A nanobody against CGI121

The starting design was a nanobody modelled against the EKC/KEOPS complex subunit CGI121 from Pocilloporidae corals. Residues are numbered sequentially along each chain, not by an antibody scheme.

Target: MAEEFIVQYSVQSNPSYTTNMALFTDVTNSSELRQLIIQGKIEAALLNASMIIDPFHVAIAGHKALQLFQQGKMKTKTLHSEIVFNLSPSTNINESFKKFGILDSTTSVLVVIVTQENANKKISEISKFINGEQVSITALSTISDQEKIKKIYGISDEELQCSSLQDGVITRVATKDAA

Starting nanobody: QVQLVESGGGLVQPGGSLRLSCAASGSGVISYLRGWYRQAPGKQRELVAHILSSGSTNYADSVKGRFTISRDNAKNTVYLQMNSLKPEDTAVYYCNEISVRYYGPGGRKTTLYFSWGQGTQVTVSS

Backbone model:
């Protein structure tokens, strides 16, 4: 296992929790992985990596999920499903899972774990279920579908003349509840 | 740790102007986003404006064309210029910041800081 491939975020107000990410490519068993999530055997968010612009994108959603969890105000049943919902610009939970969660055909998977425990161990355990190759998080820039991300977040060509796609995405995730 | 201090609130007549300031103190972190939120009595806190480290700005629809967010990096201060004020702009205005500290090999470990000021009252009343 390559520890250098795991990206970790913590939040100063909640220092016992970390949000941890590992990227897998050439995944062939996303249908099985989806069933394992439904059965509660995988306690992680398994994201469609093509919809993620940057690790910071996910870190913001993870922080929001933790805040909502602590306040008893989550819209979904688990921290990990809340991350998927918070990534989405939609207020429809099922649409959010379709756009940002893995589908049966997904081949690039970003594993996201919010935990108080050792994240490397947790990711190692989950990787046993994944028929694919763990790669460096830096590969995300070549996997991200920027045109689809732009469309889903409703980012116009005019906005992109003045700011980056990454800025447009992160600001929408950071302000979703306020908008 | 980052501390945010708002100032510039007060009582103003409709159509008037105010300039809010948000000074940050503390070091060792990189500011990514600084913003203004407001909360009227009995209502949820809502976004007003934010500015990113890149200089990109975003505004709530209710304030576009009337409010301007700007930054003075030398003073580590973000401003909200509020023009054409309306009674519905009456609220406590809060500054917030999202900032980061990188550490570990290659900066792969990151601590996020979500900081809030204590708020400054803005009252628009005839």
């Amino acid at each position: 296992m390559a520890e250098e491939f795991i990206v970790q975020y913590s939040v100063q107000s909640n220092p016992s929790y970390t949000t941890n990410m590992a990227l897998f490519t050439d995944v062939t068993n996303s249908s099985e992985l989806r069933q394992l999530i439904i059965q509660g055997k995988i306690e992680a968010a398994l994201l469609n990596a093509s919809m993620i612009i940057d690790p910071f994108h996910v870190a913001i959603a993870g922080h929001k999920a933790l805040q909502l969890f602590q306040q008893g105000k989550m819209k979904t049943k688990t921290l990990h499903s809340e991350i998927v919902f918070n990534l989405s610009p939609s207020t429809n939970i099922n649409e959010s899972f379709k756009k940002f969660g893995i589908l049966d055909s997904t081949t690039s998977v970003l594993v996201v774990i919010v935990t108080q425990e050792n994240a490397n161990k947790k990711i190692s355990e989950i990787s046993k279920f994944i028929n694919g190759e763990q790669v460096s998080i830096t590969a995300l820039s070549t996997i991200s579908d920027q045109e689809k991300i732009k469309k889903i977040y409703g980012i116009s060509d005019e906005e992109l003349q003045c700011s980056s796609l990454q800025d447009g995405v992160i600001t929408r995730v950071a302000t979703k509840d306020a908008a | 740790q980052v501390q945010l201090v708002e100032s510039g609130g007060g009582l103003v007549q409709p159509g008037g102007s105010l300039r809010l300031s948000c000074a940050a103190s503390g070091s060792g972190v990189i500011s990514y986003l600084r913003g203004w939120y407001r909360q009227a009595p009995g209502k949820q806190r809502e976004l007003v404006a934010h500015i990113l480290s890149s200089g990109s700005t975003n505004y709530a629809d209710s304030v576009k064309g009337r409010f301007t967010i700007s930054r003075d990096n030398a003073k580590n201060t973000v401003y909200l210029q509020m023009n054409s004020l309306k009674p519905e702009d009456t609220a406590v205005y809060y500054c917030n910041e999202i900032s980061v500290r990188y550490y570990g090999p290659g900066g792969r470990k990151t601590t996020l800081y979500f900081s809030w000021g204590q708020g400054t009252q803005v009252t628009v009343s005839s």

The binder's CDR3 ran alongside the target's N-terminal strand, pairing backbone to backbone with Q8, S10 and Q12. Its side chains reached a hydrophobic patch around target Y9, V11, F56, A59 and I60. CDR1, CDR2 and part of the framework faced the target helix carrying D167, I170, T171 and T175.

All structures and binding effects here are a model's predictions, not measurements. Each candidate was built on the baseline, meaning the best design so far, and compared with it. Swaps always refer to binder residues.

The first candidate was K109R/Y113N, in CDR3. K109 had only grazed target Q8, while Y113 lay against target Q12. The predicted interface was poorer than the baseline's, and the pair was dropped. The model could not place this binder reliably. Losing the aromatic ring may have mattered, but the swaps were not tested separately.

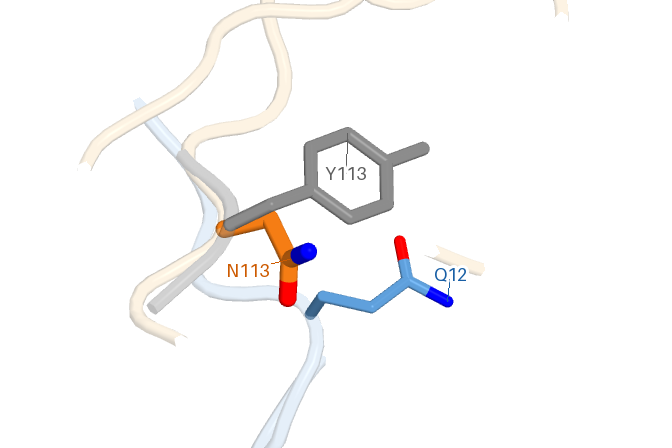
Y113N beside target Q12, with the old side chain in gray, the new one in orange and target residues in blue. Throughout, dashed lines are the polar contacts of just the one model drawn; the text follows the consensus of the predictions, so the two can differ.

R108N changed a CDR3 arginine that touched target E4, hydrogen-bonded to its backbone and paired with the backbone of target Q8. Against the baseline it likely won on binding, and it was kept. Asparagine retained the Q8 pairing and gave up E4. The contacts did not explain the gain, though a long, flexible side chain may have been costly to hold in place.

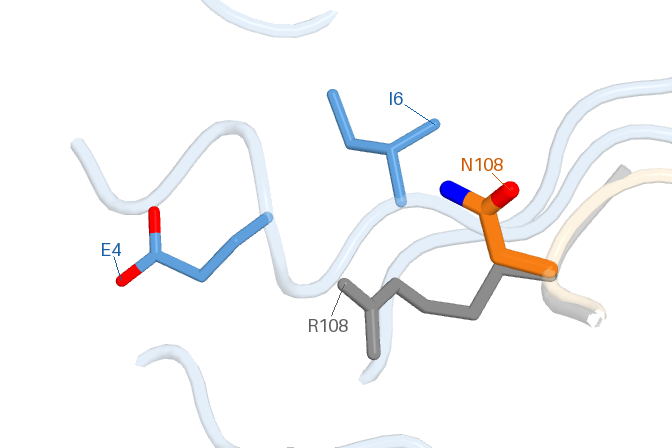
R108N with target E4 and I6.

Y32F/F114L altered both CDR1 and CDR3. Y32 had rested on target F56 and I170 and hydrogen-bonded to D167, while F114 met target V11, I60 and H63. The pair sharply reduced predicted binding and was discarded. No dependable pose emerged. Removing the tyrosine hydroxyl, shrinking the side chain at 114, or both could have been responsible.

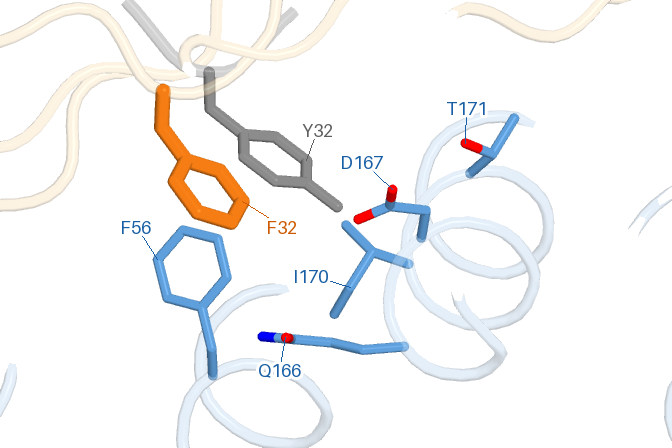
Y32F with target F56, D167, I170 and T171.

Y32L/F114N replaced the same rings, one by target F56 and D167 and the other by target I60 and H63. Taking on these swaps meant a large predicted loss of binding, so the baseline stood. Again the placement was uncertain. Both pairs had removed F114, suggesting that its ring was useful, but both had changed position 32 as well.

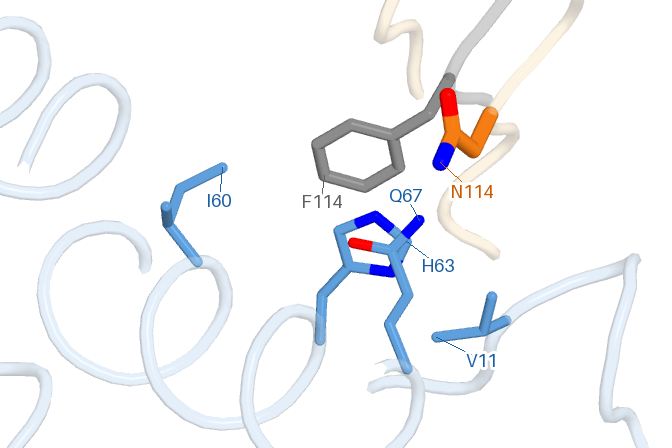
F114N with target V11, I60, H63 and Q67.

L112I changed a CDR3 leucine that touched target Y9, V11, F56 and A59 and paired with the backbone of S10 and Q12. With it, the binder was expected to outbind the baseline, and it was carried forward. Isoleucine kept the pairing and the contacts with Y9 and F56, but not V11 or A59. Binder Y32 also lost its bond to target D167, and binder L52 left target T171. The benefit may have come from isoleucine's beta-branched shape, which suits an extended strand.

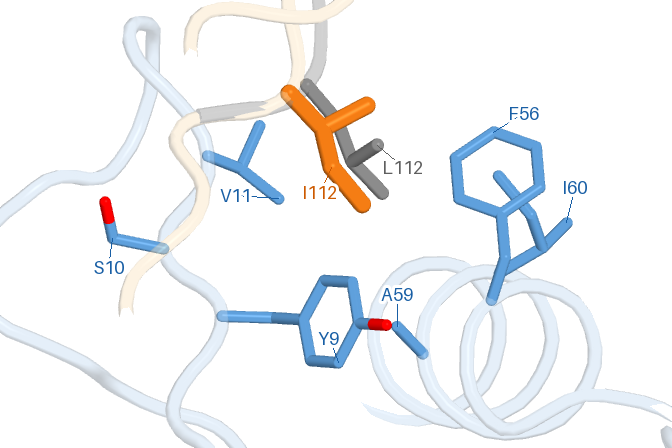
L112I with target Y9, V11, F56 and A59.

Y32R replaced a tyrosine that now rested only on target F56. The modelled interface was weaker, and the swap was set aside. Arginine still touched F56 but made no salt bridge, and framework residues Y37 and L47 lost touch with target A178 and T175. The charge probably went uncompensated in this pose.

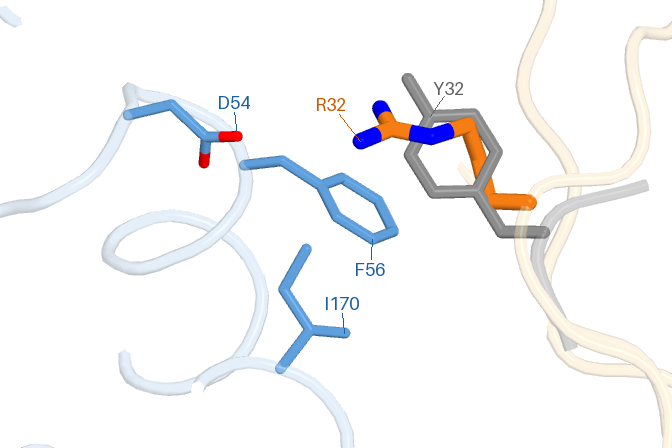
Y32R with target D54, F56 and I170.

T111H changed a CDR3 threonine that hydrogen-bonded to target S10 and leaned on Q12. It was predicted to lose heavily to the baseline and was not kept. Yet histidine preserved the S10 bond, lay along target S10, V11 and Q12, and bonded to the Q12 backbone. Those added contacts did not explain the loss, which may have reflected giving up threonine's preference for strands.

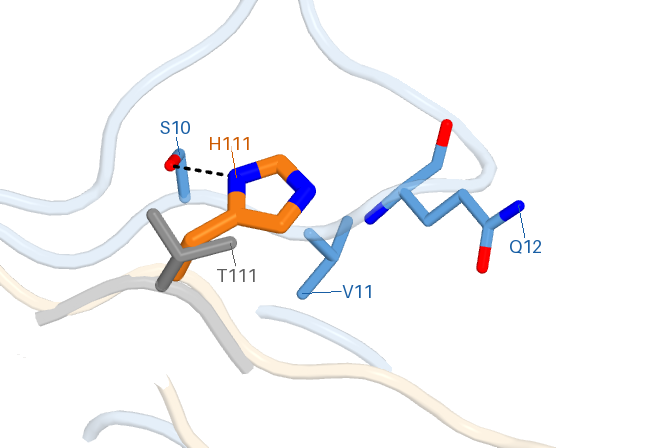
T111H with target S10, V11 and Q12.

I112V shortened the side chain lying against target Y9 and F56. This lowered predicted binding, so isoleucine stayed. Valine held the backbone pairing and F56 but no longer reached Y9, and binder Y32 regained its bond to target D167. Beta branching alone was apparently not enough without the length to fill the space.

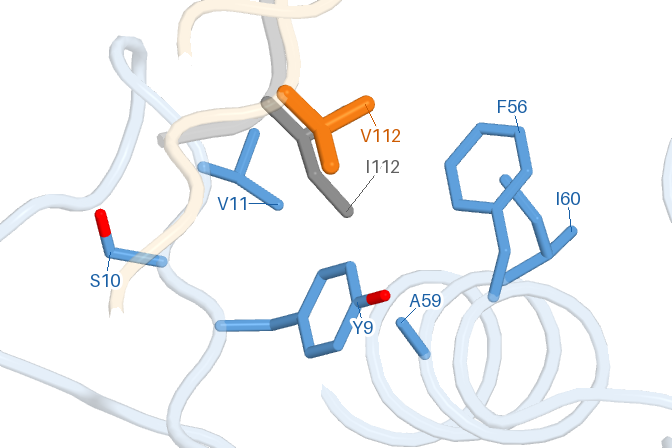
I112V with target Y9, F56, A59 and I60.

T111N returned to the threonine next to target S10 and Q12. Adopting it was predicted to cost binding, and the baseline was unchanged. Asparagine hydrogen-bonded to both residues but no longer nestled against Q12. As with histidine, extra hydrogen bonding did not help, consistent with a need for threonine's compact, branched shape.

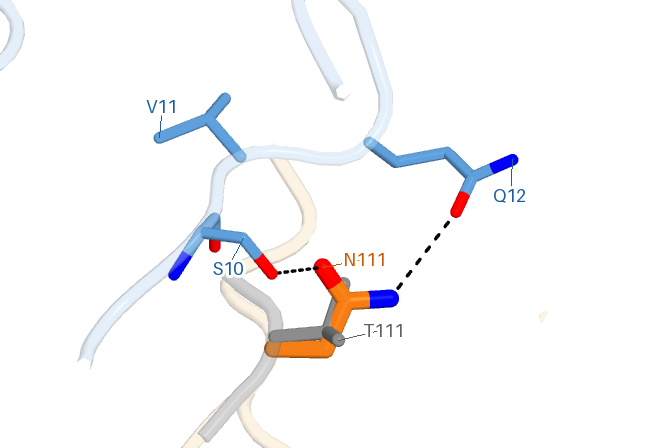
T111N with target S10, V11 and Q12.

I98L changed a CDR3 residue in only faint contact with target F56, I60 and A174. With leucine there, the binder was expected to underperform the baseline, and the swap was dropped. Leucine sat more firmly on F56 and I60, and binder Y32, L33 and L52 gained contacts with the D167 helix. However, binder S54 lost target D167, F114 lost target V11, and L47 lost target T175. The tighter local fit seems to have unsettled other parts of the interface.

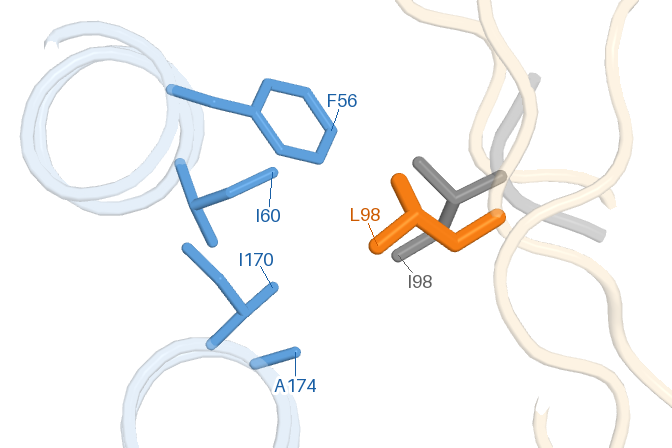
I98L with target F56, I60 and A174.

Y32R/L52H combined swaps at the CDR1 tyrosine on target F56 and the CDR2 leucine against target D167. The predicted interface was better than the baseline's, and both were kept. R32 stayed on F56 and formed a salt bridge with target D54. H52 stayed against D167 and hydrogen-bonded to target T171. Since Y32R alone had hurt the same baseline, histidine evidently made the difference, by itself or together with arginine. Its polar ring plausibly suited this acidic, hydroxyl-bearing surface better than leucine.

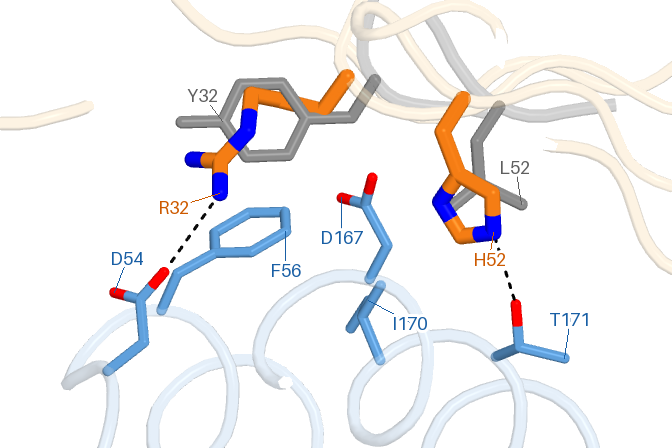
Y32R/L52H with target D54, F56, D167 and T171.

T110M changed a CDR3 threonine that touched target Y9 and paired with the backbone of Q8 and S10. It likely beat the baseline on binding and was carried forward. The pose shifted, with CDR3 sliding two residues along the target strand, so that M110 paired with I6 and Q8, and I112 with Q8 and S10. The methionine side chain reached target F5, V7 and F56. Binder H52 gained a hydrogen bond to target D167, and Y103 to target Q8, while the R32 salt bridge and the bond from T111 to target S10 disappeared. Covering more hydrophobic surface probably outweighed those losses.

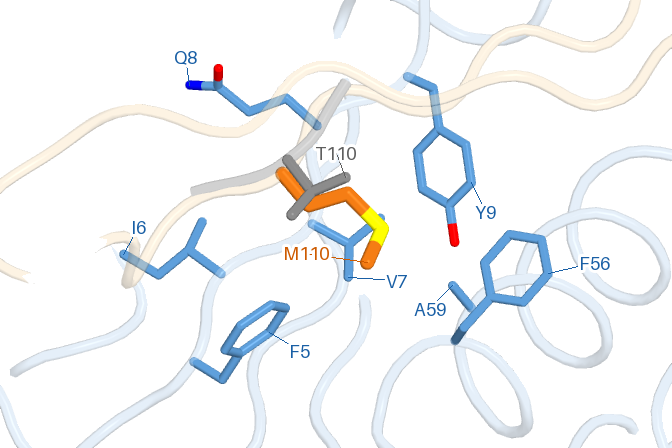
T110M with target F5, I6, V7, Q8 and F56.

R32Y/N108Y restored the original residue beside target F56 and replaced the asparagine now paired with the backbone of target I6. The pair cut predicted binding steeply and was discarded. The model found no trustworthy placement. Tyrosine at 32 had been tolerated earlier, which cast suspicion on the ring at 108, but the pose had since changed and neither swap was isolated.

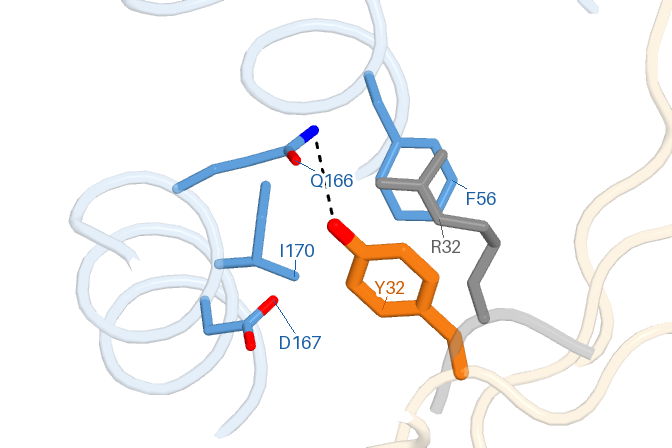
R32Y with target F56, D167 and I170.

I112M changed the isoleucine that now touched target V7, Y9, F56 and A59. Taking it on meant a predicted loss of binding, so isoleucine remained. Methionine traded V7 for I60, and its backbone returned to the earlier pairing with target S10 and Q12. The R32 salt bridge came back, but binder H52 and Y103 lost their bonds to target D167 and Q8. The unbranched side chain seemed less able to hold the new strand alignment.

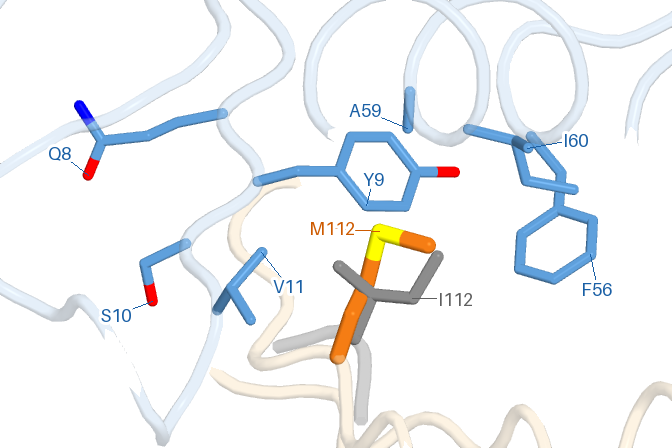
I112M with target Y9, F56, A59 and I60.

N108T changed a residue that met the target only through backbone pairing with I6. With it, the binder was expected to track the baseline closely, and asparagine was retained. Threonine made the same pairing, so either small polar side chain appeared adequate.

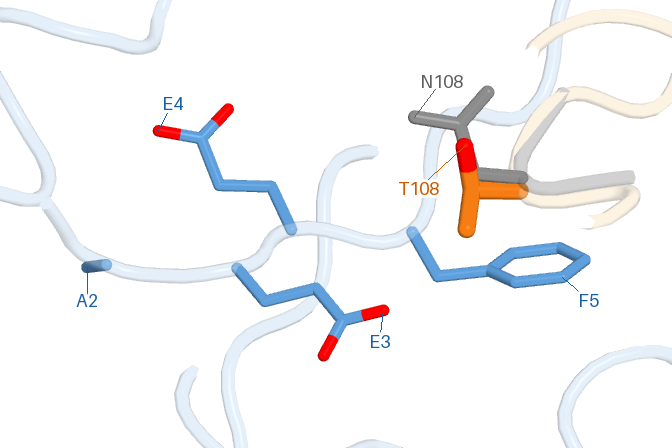
N108T with target E3, E4 and F5.

S54D replaced a CDR2 serine that hydrogen-bonded to target D167. It was predicted to lose badly to the baseline and was dropped. The new aspartate touched target S163 and put its negative charge close to D167, while binder H52 and S56 lost their own bonds to that residue. Repulsion probably helped break up this cluster of hydrogen bonds.

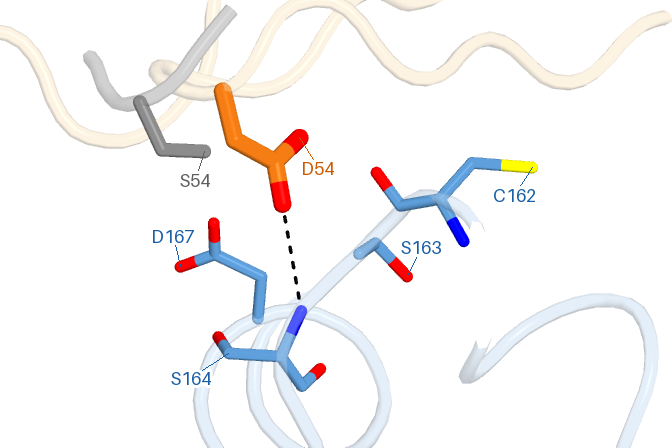
S54D with target C162, S163 and D167.

S54N put a neutral amide in place of the same serine facing target D167. This greatly weakened predicted binding, and serine stayed. Asparagine scarcely reached D167, binder S56 lost its bond there, and the pose shifted, with CDR3 slipping back toward its earlier pairing. Charge was therefore unlikely to be the whole problem with aspartate, and the site seemed to need serine's small size and hydroxyl.

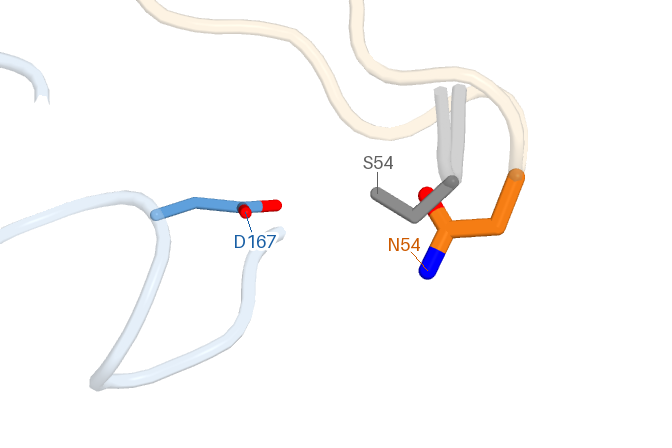
S54N with target D167.

N108W/M110L changed the asparagine paired with target I6 and the methionine lying on target F5, V7 and F56. The result was a large predicted loss of binding, and the pair was not kept. The pose moved, leaving W108 against target E3 and L110 just brushing Q8 and Y9, and neither residue paired with the strand. Bulk at 108, shorter reach at 110, or both may have dislodged the loop.

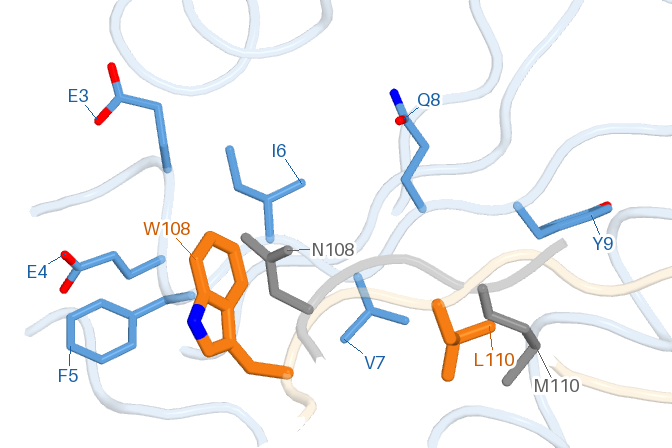
N108W/M110L with target E3, F5, V7, Q8 and Y9.

The best design overall was the one reached with T110M, carrying Y32R/L52H/R108N/T110M/L112I. It had a confidently modelled interface and was predicted to bind far better than the start.

Final nanobody: QVQLVESGGGLVQPGGSLRLSCAASGSGVISRLRGWYRQAPGKQRELVAHIHSSGSTNYADSVKGRFTISRDNAKNTVYLQMNSLKPEDTAVYYCNEISVRYYGPGGNKMTIYFSWGQGTQVTVSS

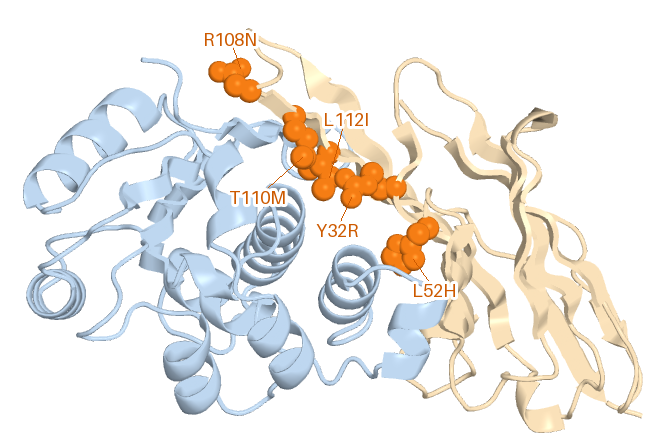
The final complex, with the target in pale blue, the binder in pale orange and side chains that differ from the start as orange spheres.

The predictions favored a binder whose CDR3 paired with target I6, Q8 and S10 and covered the hydrophobic surface around F5, V7, Y9 and F56. That called for methionine's reach at 110 and isoleucine at 112, rather than leucine, valine or methionine. A small polar residue sufficed at 108, threonine was preferred at 111 in the earlier pose, and isoleucine did better than leucine at 98. F114, against target I60 and H63, looked worth keeping, although it was never changed alone.

At target D167 and T171, the predictions favored compact hydrogen-bond donors, namely binder H52 and S54, supported by S56. Arginine at 32 was favored only in company with H52. They argued against an acid or amide at 54 and, less certainly, against bulky rings at 108. Extra contacts at a single position were a poor guide, especially when they disturbed the strand pairing or the bonds around target D167.